Q: The target is a CN hydrolase domain-containing protein from Candidatus Marsarchaeota group 2, possibly just one domain: MASIRGSMFRVAVTQMNAYSFDKHRNLRLVGRLLKASSKRSAQLVVFPELCVTGYSVLRDAVRVAESVPGPSTRFVSSLASELGLNVVIGMVEEYNGGVYDSAVLIDSSGDVTGFHST

The starting binder is a nanobody: EVQLVESGGGVVQPGGSLRLSCAASGSVGDIFAMAWYRQAPGKQRELVALISSAGSTDSADSVKGRFTISRVNAKDTVYLQMNSLRPEDTALYYCYMETVRGPEFFDYWGQGTLVTVSS

Modelled complex:
């Protein structure tokens, strides 16, 4: 393996105002920010907590919960792979009958590595 | 062009039951949610029941305990089981699916199936 000097690792930290219960609008914005970050040579893009589902009263979050993988993470995985980006997104996750405020890591190959919080 | 096709509507007596079904004519992509809406003459369209991609359900207060939404995981098919029907349930019932396919997002609506509850 060739010897390589240390390289910079470029991180984009995004700010977005997520719309509660409007995944289409939120995911369109995630997509735009991923594309913009790729054009700026980012290698990791970090999105806010609950950026996919928005901030709302958590007792209503059951309506928008997804398993991982699911529609939102598959959408982001496809873009992450296409753009060669590592991505952290926030969403409401359903797992074993529970609902969680989760951060999901998707690597640049589009693979979900899975993180969650309670 | 993909269309949602509802079936199962009809005329039924008060206290009766009907089962509505809805299927897509082709691929809708990944489904975020499926729902049934209804619109009675002279009224606004209202949400009746919703099922999320994780299988969680919710219903309008007016139909809780009487109507049940369900889906078939192997198909893009959604059902509404309607029990203890009342004249005020008379409406045109629409199937709705919120989806994503590739880079594009879709809101699909069916043409509606008529439910009439009368003696």
């Amino acid at each position: 393996m060739a010897s390589i000097r240390g390289s910079m690792f470029r991180v984009a930290v995004t700010q977005m105002n997520a719309y509660s219960f409007d995944k289409h609008r939120n995911l369109r914005l995630v997509g735009r920010l991923l594309k913009a970050s790729s054009k700026r040579s980012a290698q990791l893009v970090v999105f806010p907590e609950l950026c996919v589902t928005g901030y709302s009263v958590l007792r209503d979050a059951v309506r928008v919960a997804e398993s991982v993988p699911g529609p939102s993470t598959r959408f982001v995985s496809s873009l992450a792979s296409e753009l060669g980006l590592n991505v952290v997104i926030g969403m409401v996750e359903e797992y074993n009958g529970g609902v969680y405020d989760s951060a999901v890591l998707i690597d640049s190959s589009g693979d979900v590595t899975g993180f969650h919080s309670t | 062009e993909v269309q949602l096709v509802e079936s199962g509507g009809g005329v039924v007596q008060p206290g009766g039951s009907l089962r509505l079904s809805c299927a897509a004519s082709g691929s809708v992509g990944d489904i975020f949610a499926m729902a049934w809406y209804r619109q009675a003459p002279g009224k606004q369209r209202e949400l009746v029941a919703l099922i999320s991609s994780a299988g969680s359900t919710d219903s309008a207060d007016s139909v809780k305990g009487r109507f049940t939404i369900s889906r078939v995981n192997a198909k893009d098919t959604v059902y509404l089981q309607m029990n203890s029907l009342r004249p005020e349930d008379t409406a045109l019932y629409y199937c709705y699916m919120e989806t994503v396919r590739g880079p594009e997002f879709f809101d699909y609506w069916g043409q509606g199936t008529l439910v009439t509850v009368s003696s």

Where do they meet?

A: On a largely helical patch. Numbering each chain sequentially, binder F32 in CDR1 and F105 in CDR3 both lie against target H24 and L27, while CDR2 sits by target V62, R63, E66 and E94. All structures here, and all effects on binding, are computed rather than measured.

Q: Binder D107 in CDR3 grazes target H24. Is the D107P variant worse at binding than the start?

A: Yes, it is predicted to be worse, so the start stays. No reliable pose emerges, though proline may constrain the loop's base unfavorably.

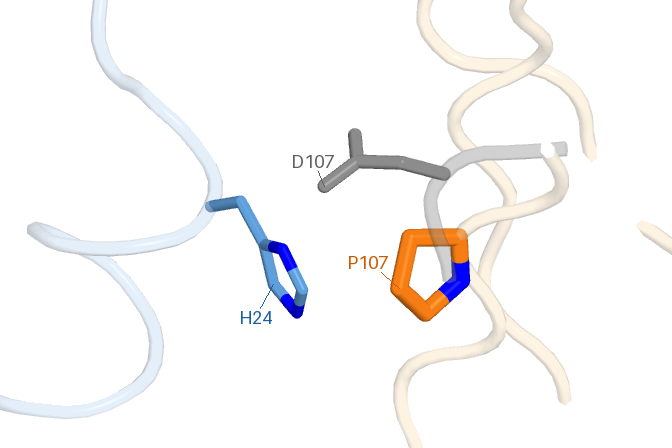
D107P beside target H24, with the old side chain gray, the new one orange and target residues blue. Each close-up shows one of several predicted models, with close polar atoms joined by dashes; the discussion ignores those that don't recur across predictions.

Q: Binder L50 brushes target R63, A54 rests on target E66 and E94, and T99's backbone hydrogen-bonds to target H24. How does the variant with L50W, A54R and T99I compare?

A: Its predicted affinity falls short of the start's. Its placement is uncertain, and no one substitution can be blamed.

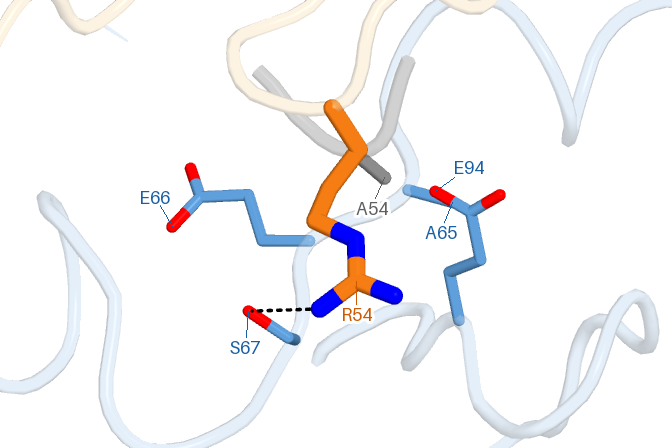
A54R with target A65, E66, S67 and E94.

Q: Binder I31 in CDR1 just reaches target P71. Is I31R beneficial, detrimental or neutral?

A: Detrimental, by prediction, with no settled pose. Repulsion from nearby target R74 is one possible cause.

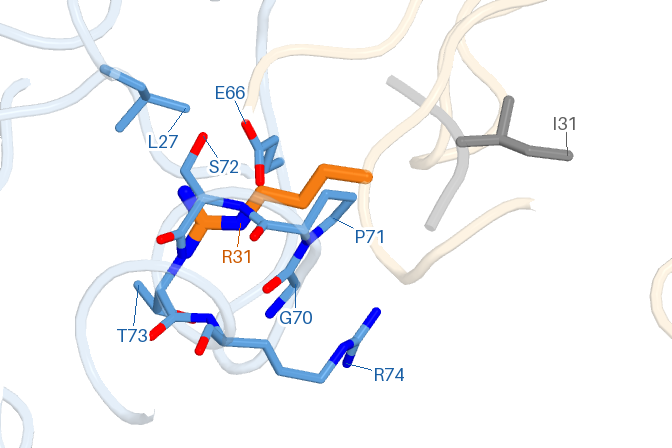
I31R overlaid on the earlier pose, with target P71 and R74.

Q: Binder S52 in CDR2 skims target V62, R63 and A65. How is binding affected by S52D?

A: Positively, as modelled, making this the best design so far. The binder shifts, and D52 grazes target F21. Binder P103 gains packing against target S78 and L79, and binder D107 a salt bridge to target R28. Binder F32, S53 and A54 lose their packing on target S72, P71 and E94, respectively. The gain may owe more to repositioning than to aspartate's own contact.

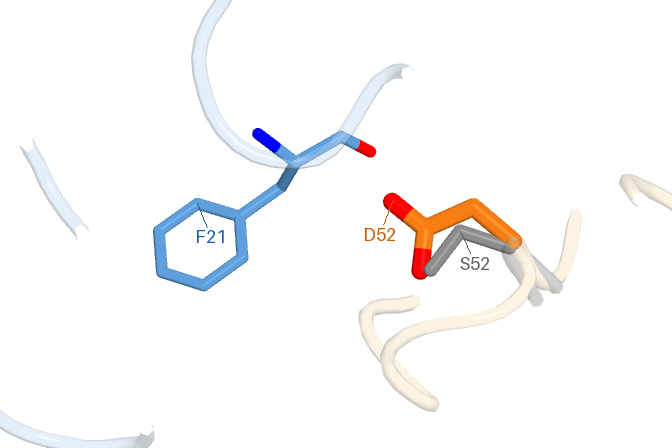
S52D near target F21, with the old binder overlaid on the new pose.

Q: Binder G102 in CDR3 lightly touches target F75 and S78. True or false: G102M leaves binding about equal?

A: False; predicted binding is far worse, with no dependable pose. Methionine may be too large so close to the target helix.

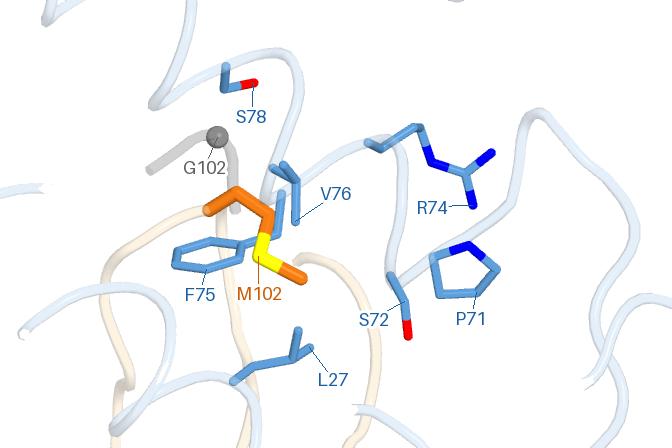
G102M overlaid on the earlier pose, with target F75 and S78.

Q: Binder D30 rests on target P71 and salt-bridges target R74, while binder F32 lies against target K23, H24, L27 and P71. Does the binder attach better with D30K, F32K and, at that same glycine, G102W?

A: No, it is predicted to attach far less well, and cannot be placed reliably. Lysines near target R74 and K23 could be repelled, but the substitutions aren't separated.

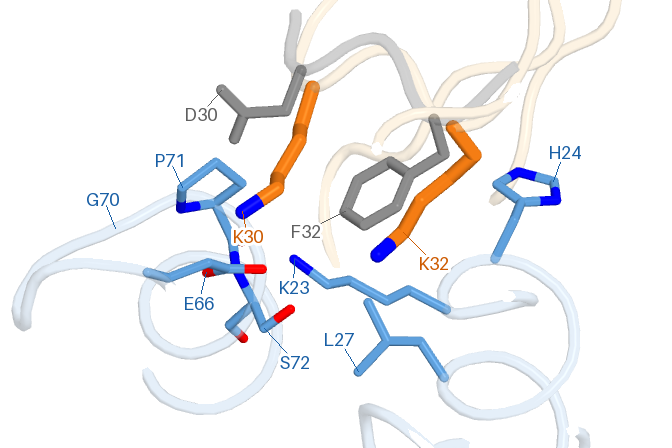
F32K and D30K overlaid on the earlier pose, with target K23, H24, L27 and P71.

Q: Binder E98 packs against target H24 and hydrogen-bonds to it. Is a variant combining E98D with D30I and G102S worse than the best design so far?

A: Yes, far worse in the prediction, with no clear pose. Losing the salt bridge to target R74 or shortening the reach to target H24 might contribute.

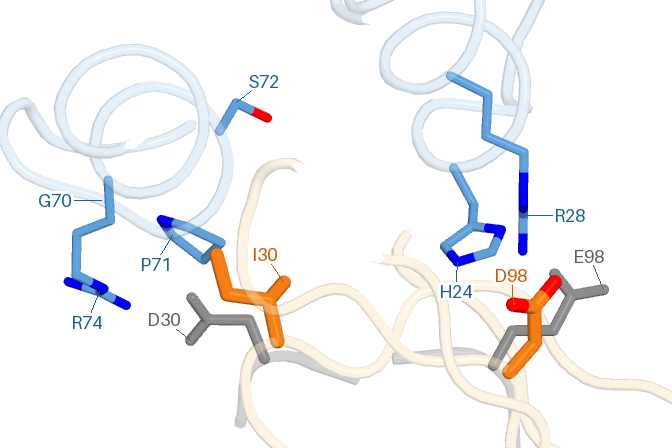
E98D and D30I overlaid on the earlier pose, with target H24, P71 and R74.

Q: Binder D52 grazes target F21, S56 target R63, and G102 target F75 and S78. How does the variant with D52S, S56G and G102S compare?

A: It outperforms the S52D design in predicted affinity and becomes the best design so far. The pose shifts, and the restored S52 hydrogen-bonds to target V62's backbone. G56 brushes target V62, and S102 still only skims target F75 and S78.

Binder F32, L50 and S53 gain packing on target S72, R63 and P71, respectively, while binder V100 and P103 lose theirs around target F75, S78 and L79. CDR2 may now sit better, though no single substitution earns the credit.

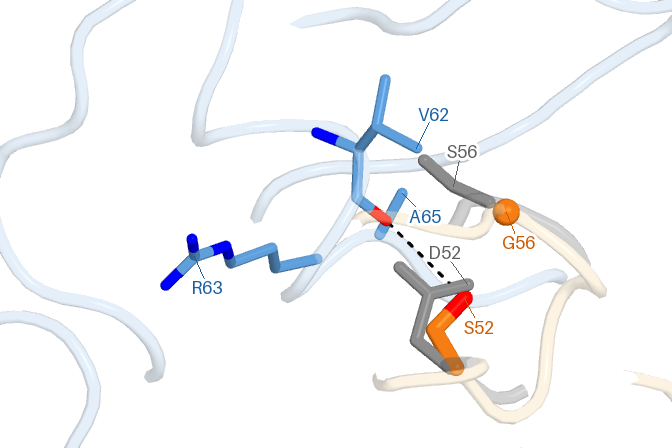
D52S and S56G with target V62, R63 and A65, the old binder overlaid on the new pose.

Q: Binder F105 nestles among target H24, L27, R28 and F75. Which label fits F105L: beneficial, detrimental or neutral?

A: Strongly detrimental, as computed. Leucine meets the same residues, binder V100 gains packing on target P71 and F75, and binder S102 hydrogen-bonds to target S78. The contacts therefore don't explain the loss; perhaps the aromatic ring fills this hollow better.

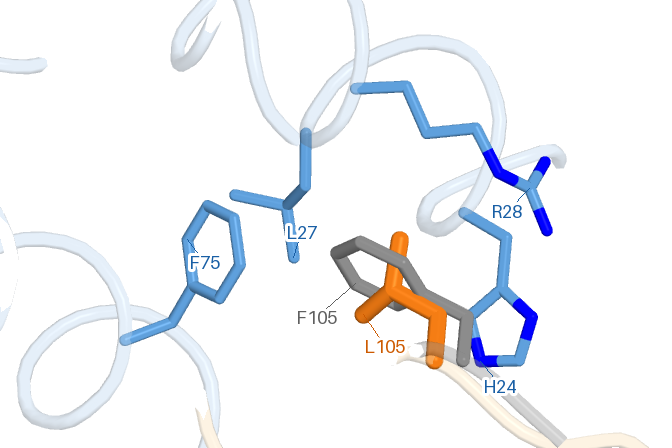
F105L among target H24, L27, R28 and F75.

Q: Binder A54 rests on target E66 and E94, G56 brushes target V62, and binder R101 has no consistent contact. How do A54S, G56S and R101Y together affect binding?

A: Negatively, by prediction. S54 packs against target E94 but no longer E66, S56 grazes target V62 and E94, and Y101 finds no stable partner. The lost packing may matter.

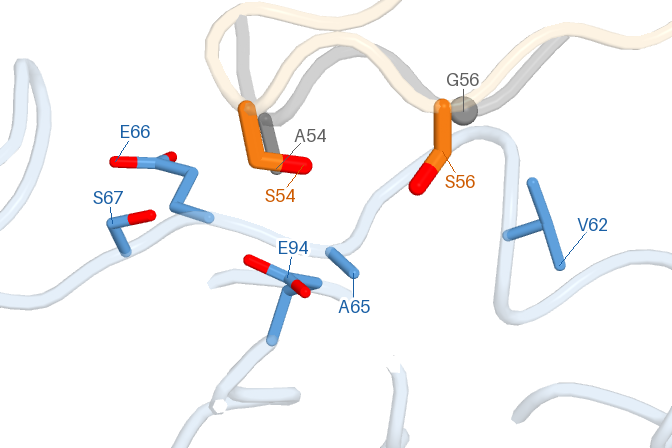
A54S and G56S with target V62, E66 and E94.

Q: Binder D30 still meets target P71 and R74, A54 target E66 and E94, and S102, faintly, target F75 and S78. True or false: D30Q, A54G and S102N together leave binding about equal?

A: False; modelled binding is far worse and the pose is uncertain. Removing both aspartate's charge and alanine's methyl group could loosen separate parts of the interface.

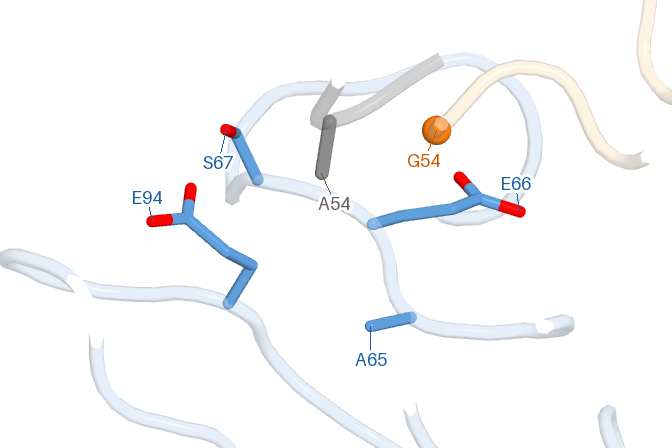
A54G with target A65, E66, S67 and E94.

Q: In the best design so far, binder I31 still only brushes target P71. Does I31R make this version attach better?

A: No, it is expected to attach far less well, again without a reliable pose. Arginine fares poorly in both backgrounds, consistent with unwelcome charge or bulk near target R74.

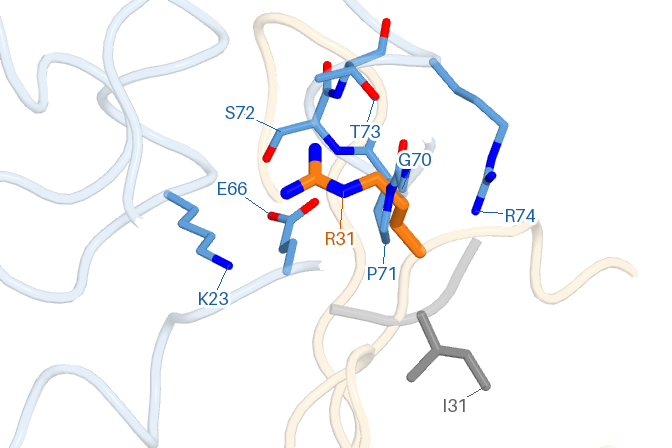
I31R overlaid on the earlier pose, with target K23, P71 and R74.

Q: Binder L50 lies against target R63, S53 against target P71, and F106 grazes target H24. Is the variant with L50I, S53Y and F106V worse?

A: Yes, its predicted binding is far worse. Tyrosine might crowd target P71, but with combined changes and no trustworthy pose, that is conjecture.

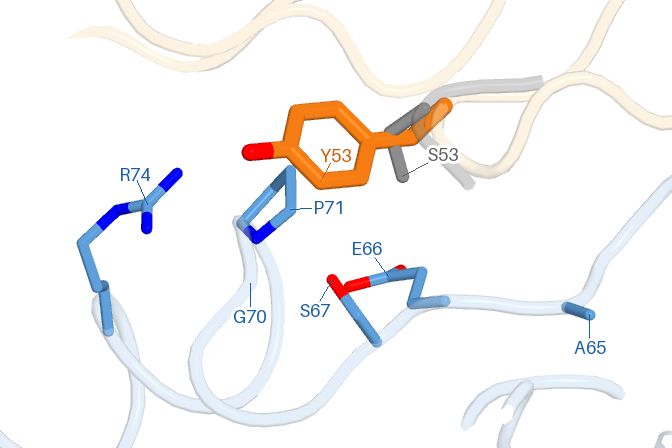
S53Y with target E66, P71 and R74.

Q: Binder D58 packs and salt-bridges with target R63, near the like-charged target D60. Binder G56 and D107 skim target V62 and H24, respectively. How does the variant with G56I, D58Q and D107H compare?

A: It falls far short in predicted affinity. I56 packs against target V62 and E94, and H107 packs and hydrogen-bonds with target H24. Q58 stays against target R63 without the salt bridge, a loss that may outweigh the added contacts.

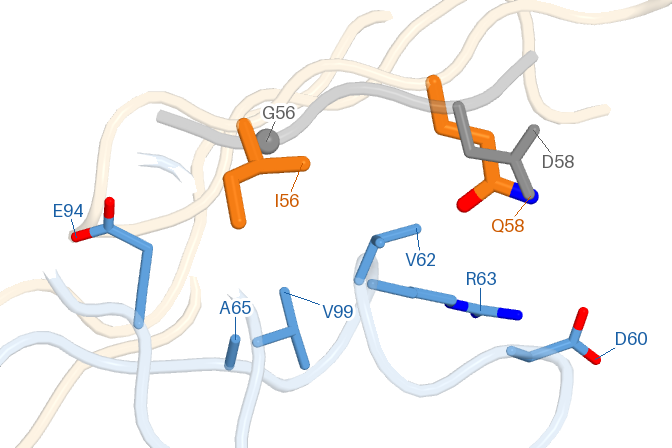
D58Q and G56I with target D60, V62, R63 and E94.

Q: Binder E98 sits against target H24. Is E98L beneficial, detrimental or neutral?

A: Severely detrimental in the prediction, with no settled pose. This lone change suggests that glutamate's polarity or charge suits the histidine better than a hydrocarbon does.

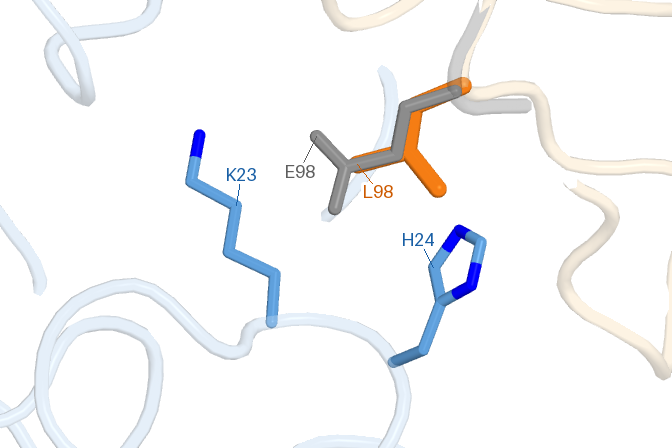
E98L overlaid on the earlier pose, with target K23 and H24.

Q: Binder A33 in CDR1 makes no consistent target contact. How is binding affected by A33S?

A: Positively, as computed, so it is kept. Serine has no stable target partner either, so contacts don't explain the gain. It might help position neighboring binder F32.

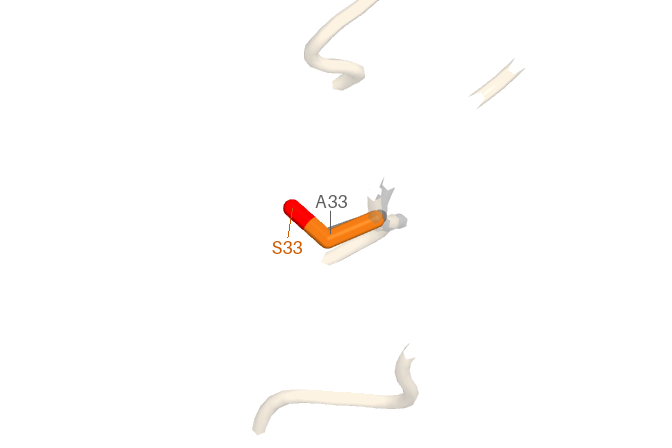
A33S, with no target residue close enough to draw.

Q: Binder D30 packs against target P71 and R74, salt-bridging the latter. T99's backbone bonds to target H24, and S102 skims target F75 and S78. True or false: D30I, T99Y and S102W together leave binding about equal?

A: False; predicted binding is far worse than the A33S design's, and the placement is unresolved. The missing charge or the added bulk could be responsible.

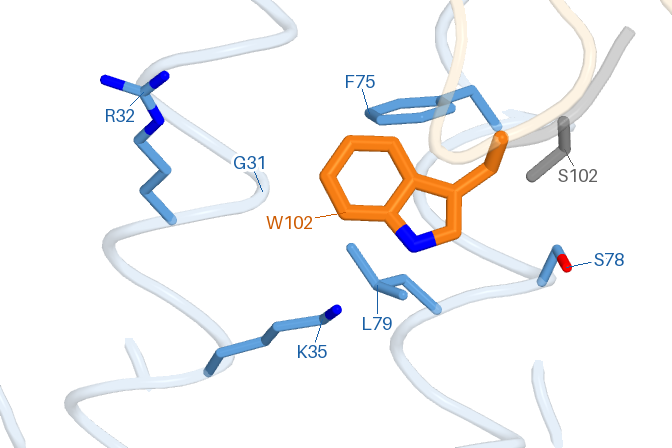
S102W with target F75, S78 and L79.

Q: Which design comes out best overall?

A: The one carrying A33S, S56G and G102S: EVQLVESGGGVVQPGGSLRLSCAASGSVGDIFSMAWYRQAPGKQRELVALISSAGGTDSADSVKGRFTISRVNAKDTVYLQMNSLRPEDTALYYCYMETVRSPEFFDYWGQGTLVTVSS

It is predicted to bind far better than the start, with moderate confidence in its interface.

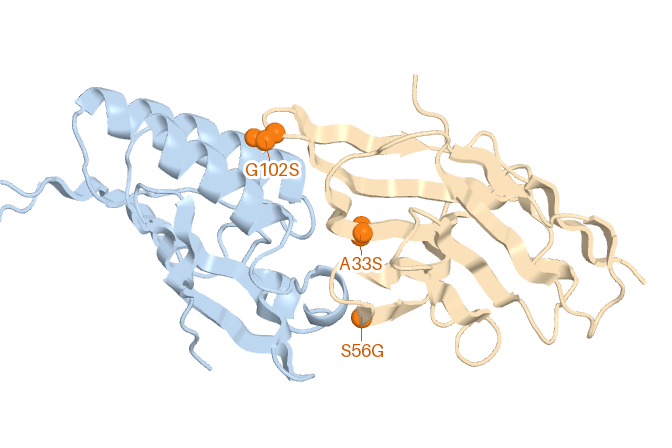
The final complex, with the target pale blue, the binder pale orange and side chains that differ from the start as orange spheres.

Q: What does this target want from a binder?

A: The predictions favor aromatic packing around target H24 and L27 from binder F105 and F32, with binder E98 and the T99 backbone also engaging that histidine. The evidence is clearest for F105 and E98, where leucine alone is very costly. They also appear to favor acidic binder D30 and D58 facing target R74 and R63, although these change only in combinations, and the final model lacks D58's salt bridge.

Elsewhere, the favored binder side chains are mostly small: serine at 33, 52, 53 and 102, alanine at 54 and glycine at 56. Only S33 has a benefit shown in isolation, and aspartate at 52 also helps, in a shifted pose. The predictions disfavor arginine at binder position 31, bulk at 102 and proline at 107, and extra contacts alone are no assurance of better predicted binding.